# Fitting a helical minibinder to a DUF1353 protein

An arginine stands out from one helix of this DUF1353 domain-containing protein, which comes from an unclassified Caudoviricetes phage. Beside it lies a hydrophobic patch, with an aspartate at one end and a tyrosine at the other. An 82-residue minibinder covers this site with its first two helices.

Target: MNVVVGYVDVPQMEPMPFTDRYMTVRDISVKYSIDGDQYHLVIPSGFVTDGASIPMVCWQIIGTPYSPRFIQAAIVHDYMCDNDWEVDLMSIIFRELLKLNNVSNDKAELMYRAVHAYMS

Starting binder: PPPPPPEAAVFRELVEVLREFLEAAEANGDPEGILEALEWLRILLKMAKKAGFEEAYREAKRLLREAMARNADFLRRYDPED

The two are predicted to dock like this:
């Protein structure tokens, strides 16, 4: 299947007091297509995440775990994991979000293989 | 032996991916691709050792040594650490 991410909102997050978790303070829209068919994913405000769906090695390869380029993809990936999306699609969306944020094709592929193996 | 942690499988997968990346970069004569793959392989090796993922560590170490040997002349010119 040919997946293209065409648009994604900049995430806005607040830390949750006395935890290591963060919460979205606005809806985050992700617009993507599968073989030309258009879809719209909305991550609602109030979504709580700690990045647990992302293997630690991915954070090290990216270099800065709180990079805007990686954080956006990580939040979307965590939401899809928490809502039991199919592993192949959520891993592909993760890769395409990284590429949209100027992560190199090779690095994005490496990250894709990592999260796919982690969830399988 | 006990089943490996889920992260151990990730490390093994990434060693395979980096092997594929190195093969492609070497076949295409892409020195920047080789250097980048080696950088990521060094990160993977260090983390596998720290985490105790022995199979992934051993495979990553072998891949790194072999790739550095195959590319020794180029690496001296591109990465003059010797």
């Amino acid at each position: 299947m040919n997946v293209v991410v065409g648009y994604v909102d900049v995430p806005q997050m607040e830390p949750m007091p006395f935890t290591d978790r963060y919460m979205t303070v606005r809806d985050i829209s992700v617009k993507y297509s599968i073989d030309g068919d258009q879809y719209h994913l909305v991550i609602p405000s109030g979504f709580v995440t700690d990045g647990a769906s992302i293997p630690m090695v991915c954070w090290q390869i990216i270099g800065t775990p709180y990079s805007p380029r990686f954080i956006q993809a990580a939040i979307v990936h965590d939401y899809m994991c928490d809502n039991d999306w199919e592993v192949d699609l959520m891993s592909i969306i993760f890769r395409e979000l990284l590429k949209l944020n100027n992560v190199s094709n090779d690095k994005a592929e490496l990250m894709y293989r990592a999260v796919h193996a982690y969830m399988s | 032996p006990p089943p490996p942690p889920p992260e151990a499988a990730v490390f093994r997968e990434l060693v395979e991916v980096l092997r594929e990346f190195l093969e492609a970069a070497e076949a295409n004569g892409d020195p920047e691709g080789i250097l980048e793959a080696l950088e990521w392989l060094r990160i993977l090796l260090k983390m596998a050792k720290k985490a105790g993922f022995e199979e992934a560590y051993r495979e990553a170490k072998r891949l790194l040594r072999e790739a550095m040997a195959r590319n020794a002349d180029f690496l001296r010119r591109y990465d003059p650490e010797d």

All structures here are models, and every verdict on binding is a prediction from them, not a measurement. Each mutant is built on the baseline, the best design so far, and compared with it. Mutations always refer to the binder.

## Around the target's Arg113

The first mutant is E13D + V17T. The binder's Glu13 lies against the target's Arg113 and Ala117, forming a salt bridge with the arginine, while Val17 rests on Leu110 and Arg113. With this pair, the binder is expected to bind much less tightly. Asp13 keeps Ala117 but loses the bridge, probably because it is a carbon shorter. Thr17 keeps valine's neighbours but brings a hydroxyl to a greasy spot.

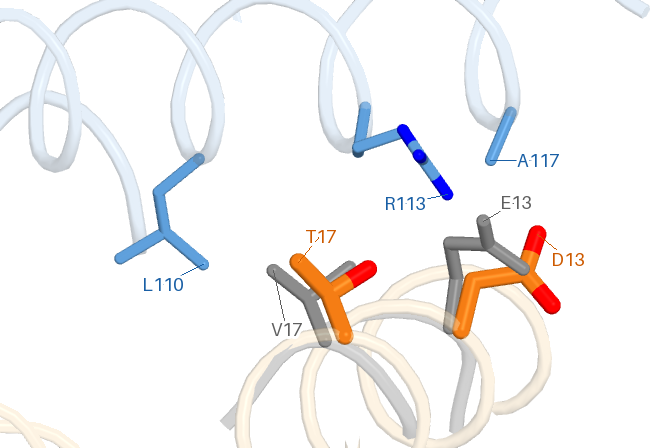
V17T and E13D beside the target's Leu110, Arg113 and Ala117, with old side chains in gray, new ones in orange and target residues in blue. These views use one predicted model apiece and draw its polar contacts as dashes; the text goes by what most predictions agree on, which may be fewer bonds.

In E13I + E20Y + W40E, both binder glutamates that pair with Arg113 change, as does Trp40, which spreads over the target's Ile61, Asp106, Lys107 and Leu110. Predicted recognition of the target is far poorer. Ile13 only grazes the surface, Tyr20 finds no lasting partner, and Glu40 retains just Ile61. Losing the salt bridges and a broad aromatic face together likely explains the drop.

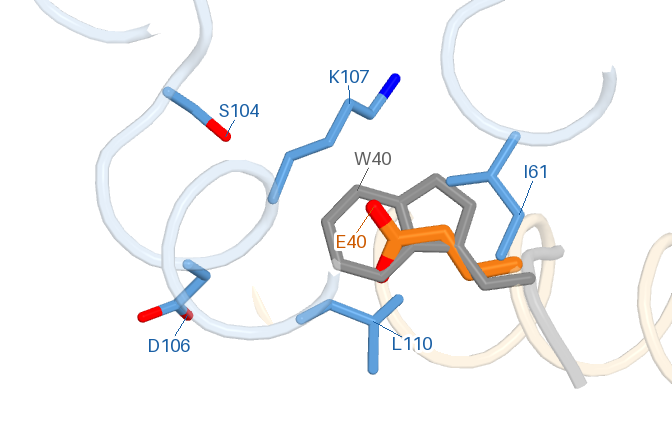
W40E with the target's Ile61, Ser104, Asp106, Lys107 and Leu110.

## The hydrophobic patch and its edges

F11Y + L18W + I43V alters Phe11, which sits on the target's Val57, Leu18, which sits on Leu110, and Ile43, which skims Gln60 and Ile61. This mutant is expected to fall far short of the baseline. The model cannot place it reliably, so there are no new contacts to read. Crowding by the tryptophan is one possibility.

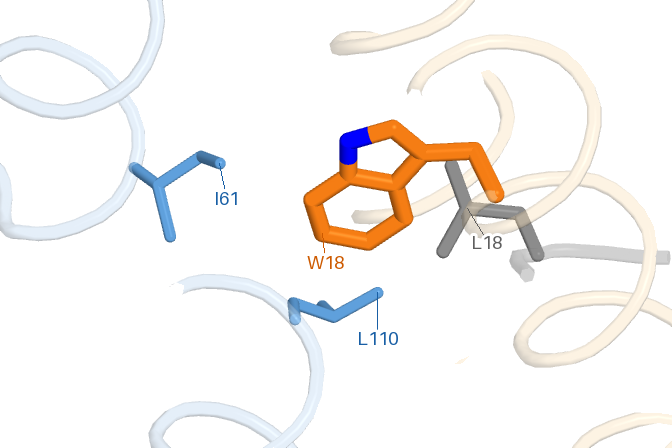
L18W near the target's Ile61 and Leu110.

Consider P6R + A24R. Pro6, in the binder's opening loop, leans on the target's Tyr118, and Ala24 has no regular partner. Predicted affinity is raised, and this mutant becomes the baseline. Arg6 still meets Tyr118, while Arg24 forms a new salt bridge with Asp106. That bridge is the likelier source of the gain, especially as the binder's Glu36 starts out with its like charge near Asp106, but neither mutation is tested alone.

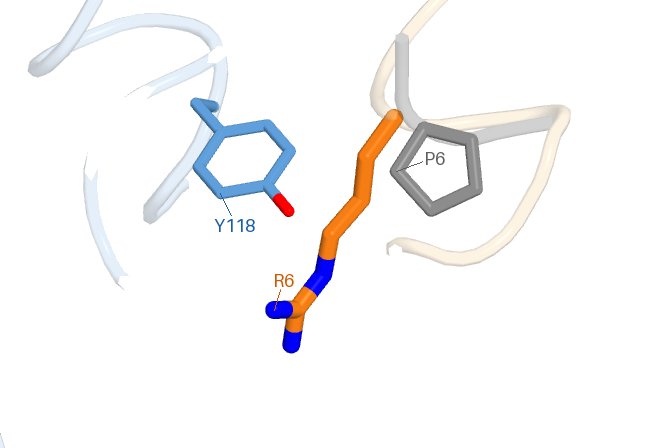
P6R next to the target's Tyr118.

P2Y + E13D + F21K changes the unengaged Pro2, the bridging Glu13, and Phe21, which covers the target's Asp106, Glu109 and Leu110. This mutant is predicted to bind more weakly than the baseline. Tyr2 brushes Met56, and Asp13 again loses the bridge to Arg113. Lys21 pairs with Asp106 but gives up Glu109 and Leu110. The new charge pair apparently cannot pay for these losses.

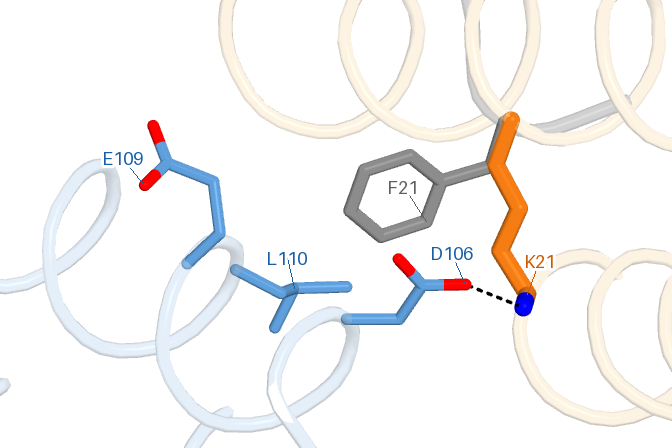
F21K with the target's Asp106, Glu109 and Leu110.

V10T + F21N + R24N replaces Val10, nestled among the target's Pro55, Ala114, Ala117 and Tyr118, along with the Phe21 ring and the Arg24 bridge. The thing to know about this set is that it greatly weakens the predicted interaction. No dependable bound structure emerges. Small polar side chains plausibly loosen both ends of helix 1 at once.

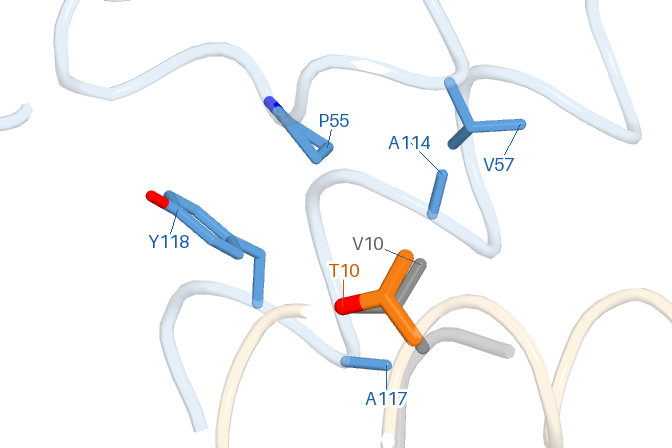
V10T among the target's Pro55, Val57, Ala114, Ala117 and Tyr118.

## Along the face of helix 1

Next is E7K + E13V + L14V. Glu7 only skims the target's Tyr118, Glu13 holds Arg113, and Leu14 spans Val57, Leu110 and Ala114. With these mutations, the binder is expected to bind less tightly. Lys7 remains marginal, and Val13 keeps its neighbours but cannot form a salt bridge. Val14 reaches only Leu110, and Phe21 slips off that residue. Valine seems too short for position 14, although the missing charge may matter as much.

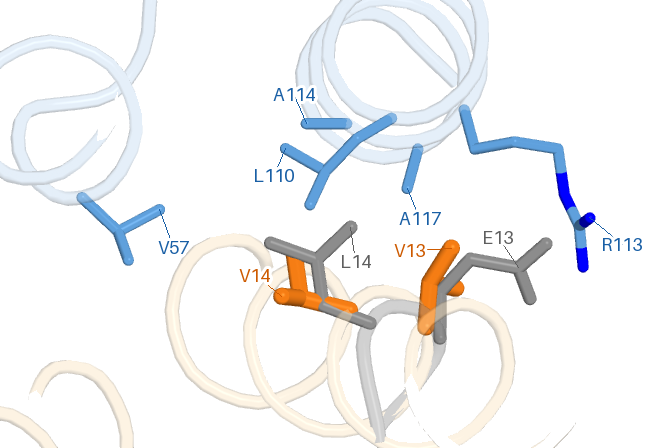
L14V and E13V facing the target's Val57, Leu110, Arg113, Ala114 and Ala117.

P2L + R6Y + L18F involves the free Pro2, Arg6 on the target's Tyr118, and Leu18 on Leu110. Modelled recognition is much poorer. Leu2 gains Tyr118 as Tyr6 loosens there, and Phe18 adds Ile61. Elsewhere, however, Leu14 loses Ala114, Phe21 loses Glu109 and Trp40 loses Asp106. The larger ring may wedge the surfaces apart, so that a local gain disturbs the wider fit.

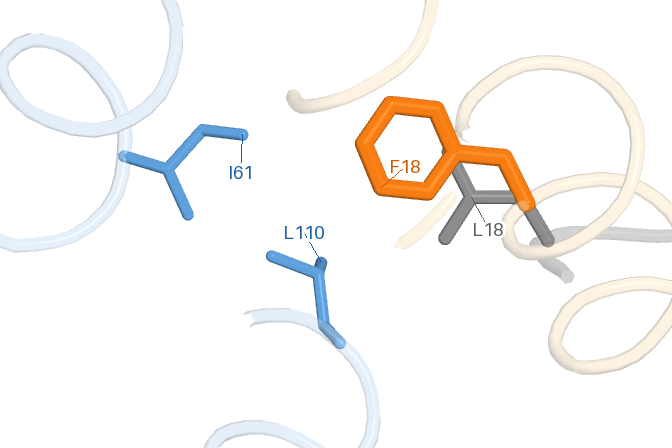
L18F beside the target's Ile61 and Leu110.

V17H + L44I changes Val17, over the target's Leu110 and Arg113, and Leu44, which lightly touches Val57. This mutant is expected to trail the baseline by a wide margin. His17 hydrogen-bonds to the backbone of Asp106 and adds Glu109, while Ile44 settles on Ile61. Yet Glu13 stops packing against Arg113, and Phe21 leaves Glu109 and Leu110. Histidine probably takes up room that its neighbours need.

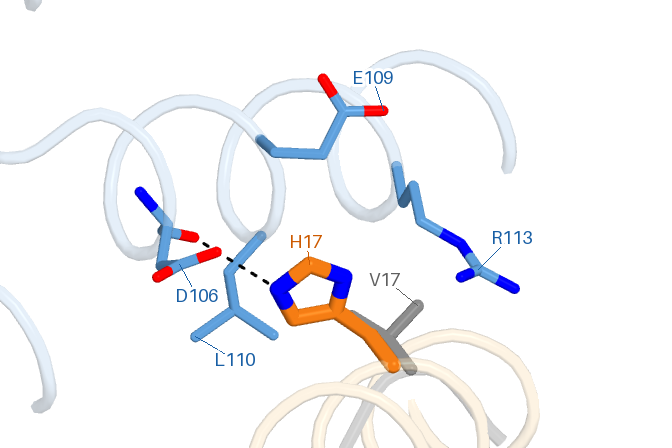
V17H with the target's Asp106, Glu109, Leu110 and Arg113.

## The flanks at Asp106 and Met56

Consider R24H + M47F. Arg24 bridges to the target's Asp106, and Met47 on helix 2 lies across Met56, Val57 and Gln60. Predicted affinity is lowered. Phe47 keeps the same partners and Leu44 picks up Ile61, but His24 makes no stable contact. Histidine is shorter than arginine and mostly uncharged, so the lost bridge is the simplest explanation.

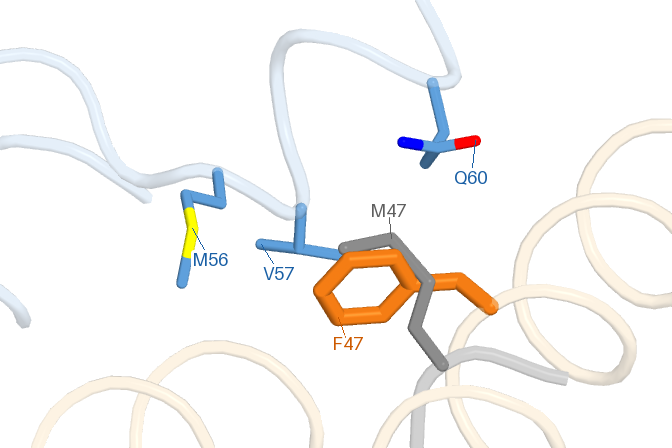
M47F against the target's Met56, Val57 and Gln60.

## Over the target's Leu110 and Ala114

P2Q + V17E swaps Pro2, which has no regular contact, and Val17, which covers Leu110 and Arg113. This mutant is expected to show far weaker binding than the baseline. The model finds no convincing docked arrangement. A glutamate near Arg113 sounds attractive, but here it would likely be pressed against a leucine, and close to the target's own acidic residues.

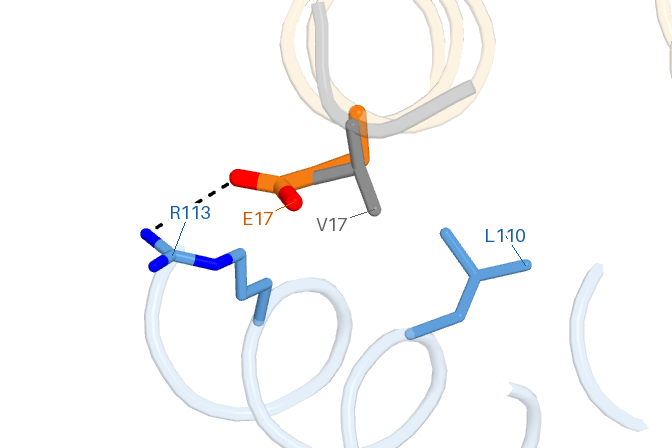
V17E near the target's Leu110 and Arg113.

V17L + L18M + E20L changes Val17 and Leu18, both on the target's Leu110, plus Glu20, a partner of Arg113. The combination sharply weakens the predicted interaction. Leu17 and Met18 keep the old contacts, but Leu20 has no partner. Glu13 also loses its packing on Arg113, and Phe21 comes off Leu110. These losses echo the His17 mutant, suggesting crowding at position 17 on top of the missing bridge.

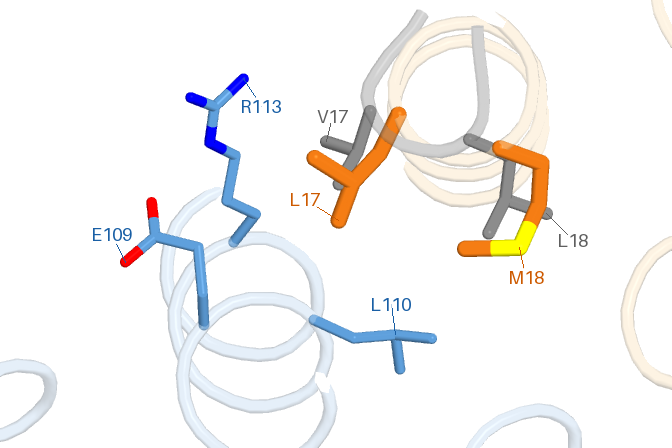
V17L and L18M with the target's Glu109, Leu110 and Arg113.

L14V + E20D shortens Leu14, which spans the target's Val57, Leu110 and Ala114, and the bridging Glu20. With this pair, the binder is expected to bind less tightly. Val14 again loses Ala114, and Asp20 makes only glancing contact with Arg113. Both keep their chemical character, so reach appears to be what is missing.

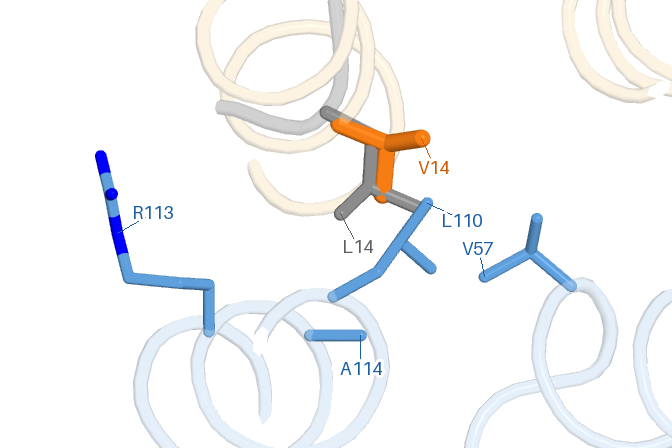
L14V with the target's Val57, Leu110, Arg113 and Ala114.

V10I + F21G + L44N acts on Val10 in its niche by the target's Ala114, Phe21 over Leu110, and Leu44 at the edge of Val57. Predicted recognition is far poorer, and the model gives no trustworthy complex. Glycine is a natural suspect, since it removes the ring and tends to destabilize helices, but the other mutations may contribute.

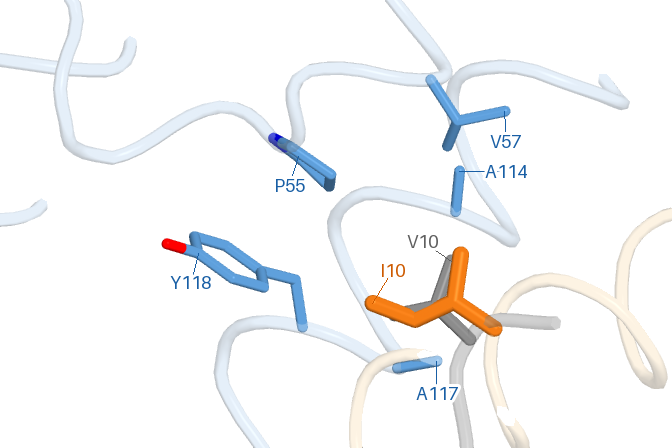
V10I among the target's Pro55, Val57, Ala114, Ala117 and Tyr118.

In A9V + F11Y + L18M, Ala9 and Phe11 begin in light contact with the target's Ala117 and Val57 respectively, and Leu18 rests on Leu110. This mutant is expected to roughly equal the baseline, which stays in place. Val9 remains peripheral, Tyr11 sits more firmly on Val57, and Met18 only brushes Ile61 and Leu110. Small gains and losses may cancel. Since Tyr11 is tolerated here, it probably does not explain the earlier drop with L18W and I43V.

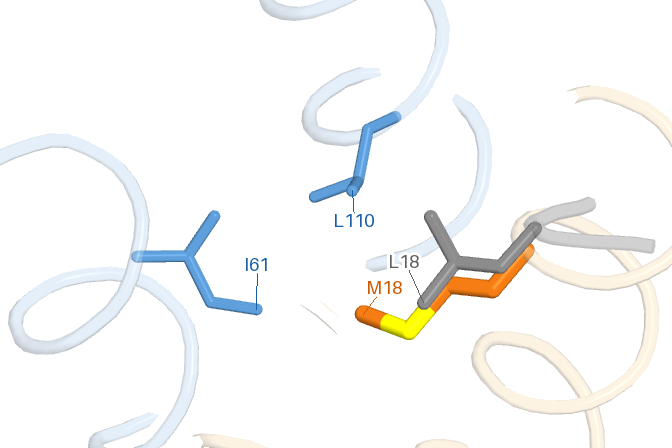
L18M beside the target's Ile61 and Leu110.

Consider L14M + V17A + R70K. Leu14 spans the target's Val57, Leu110 and Ala114, Val17 covers Leu110 and Arg113, and Arg70 on helix 3 has no steady contact. Predicted affinity is raised, making this the baseline. Met14 keeps leucine's partners, Ala17 retains only Arg113, and Lys70 stays unengaged. The contacts alone do not explain the gain. Perhaps a small alanine and a flexible methionine let the helix seat more comfortably.

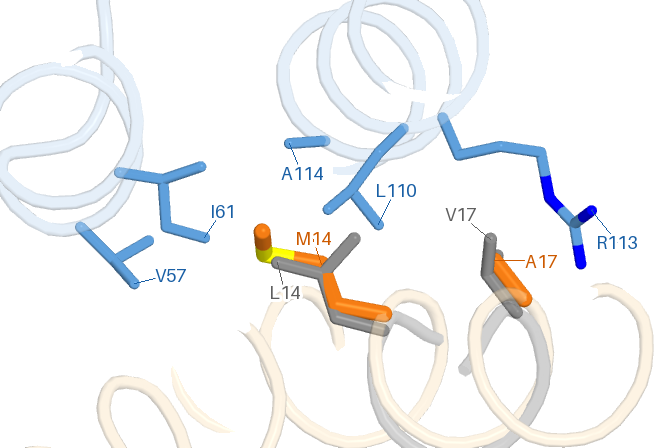
L14M and V17A with the target's Val57, Ile61, Leu110, Arg113 and Ala114.

## What this target wants

The best design carries P6R + L14M + V17A + A24R + R70K. It is predicted to bind better than the starting binder, with a confidently modelled interface.

Final binder: PPPPPREAAVFREMVEALREFLERAEANGDPEGILEALEWLRILLKMAKKAGFEEAYREAKRLLREAMAKNADFLRRYDPED

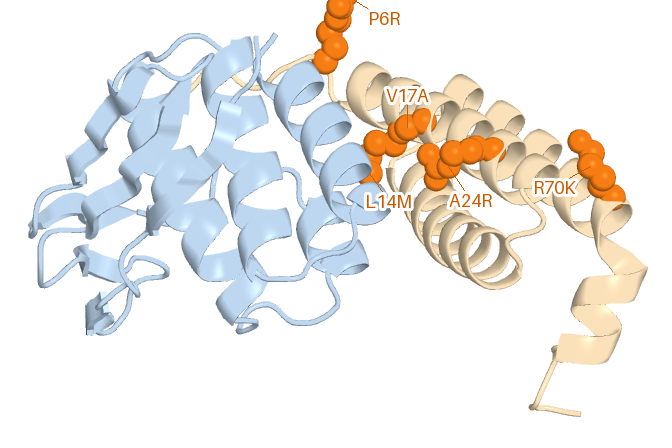
The whole final complex, with the target in pale blue, the binder in pale orange and side chains that differ from the start as orange spheres.

Because mutations always come in groups, the preferences at single positions are inferences. The predictions favor a hydrophobic centre on the binder: Val10 in the niche by the target's Ala114 and Tyr118, methionine or leucine at 14 reaching across Val57, Leu110 and Ala114, and the aromatic Phe21 and Trp40 over Leu110. Leucine suits position 18, where methionine seems tolerable, and Met47 covers the flank at Met56. Position 17 appears to need something small and nonpolar, with alanine in the best design.

Around that centre, the predictions favor long charged side chains: Glu13 and Glu20 for the target's Arg113, and Arg24 for Asp106. They argue against shortening or neutralizing those residues, against valine at 14, bulk or polarity at 17 and aromatic rings at 18, and against giving up the rings at 21 and 40. An added contact seems to be worth little if it pushes its neighbours off the target.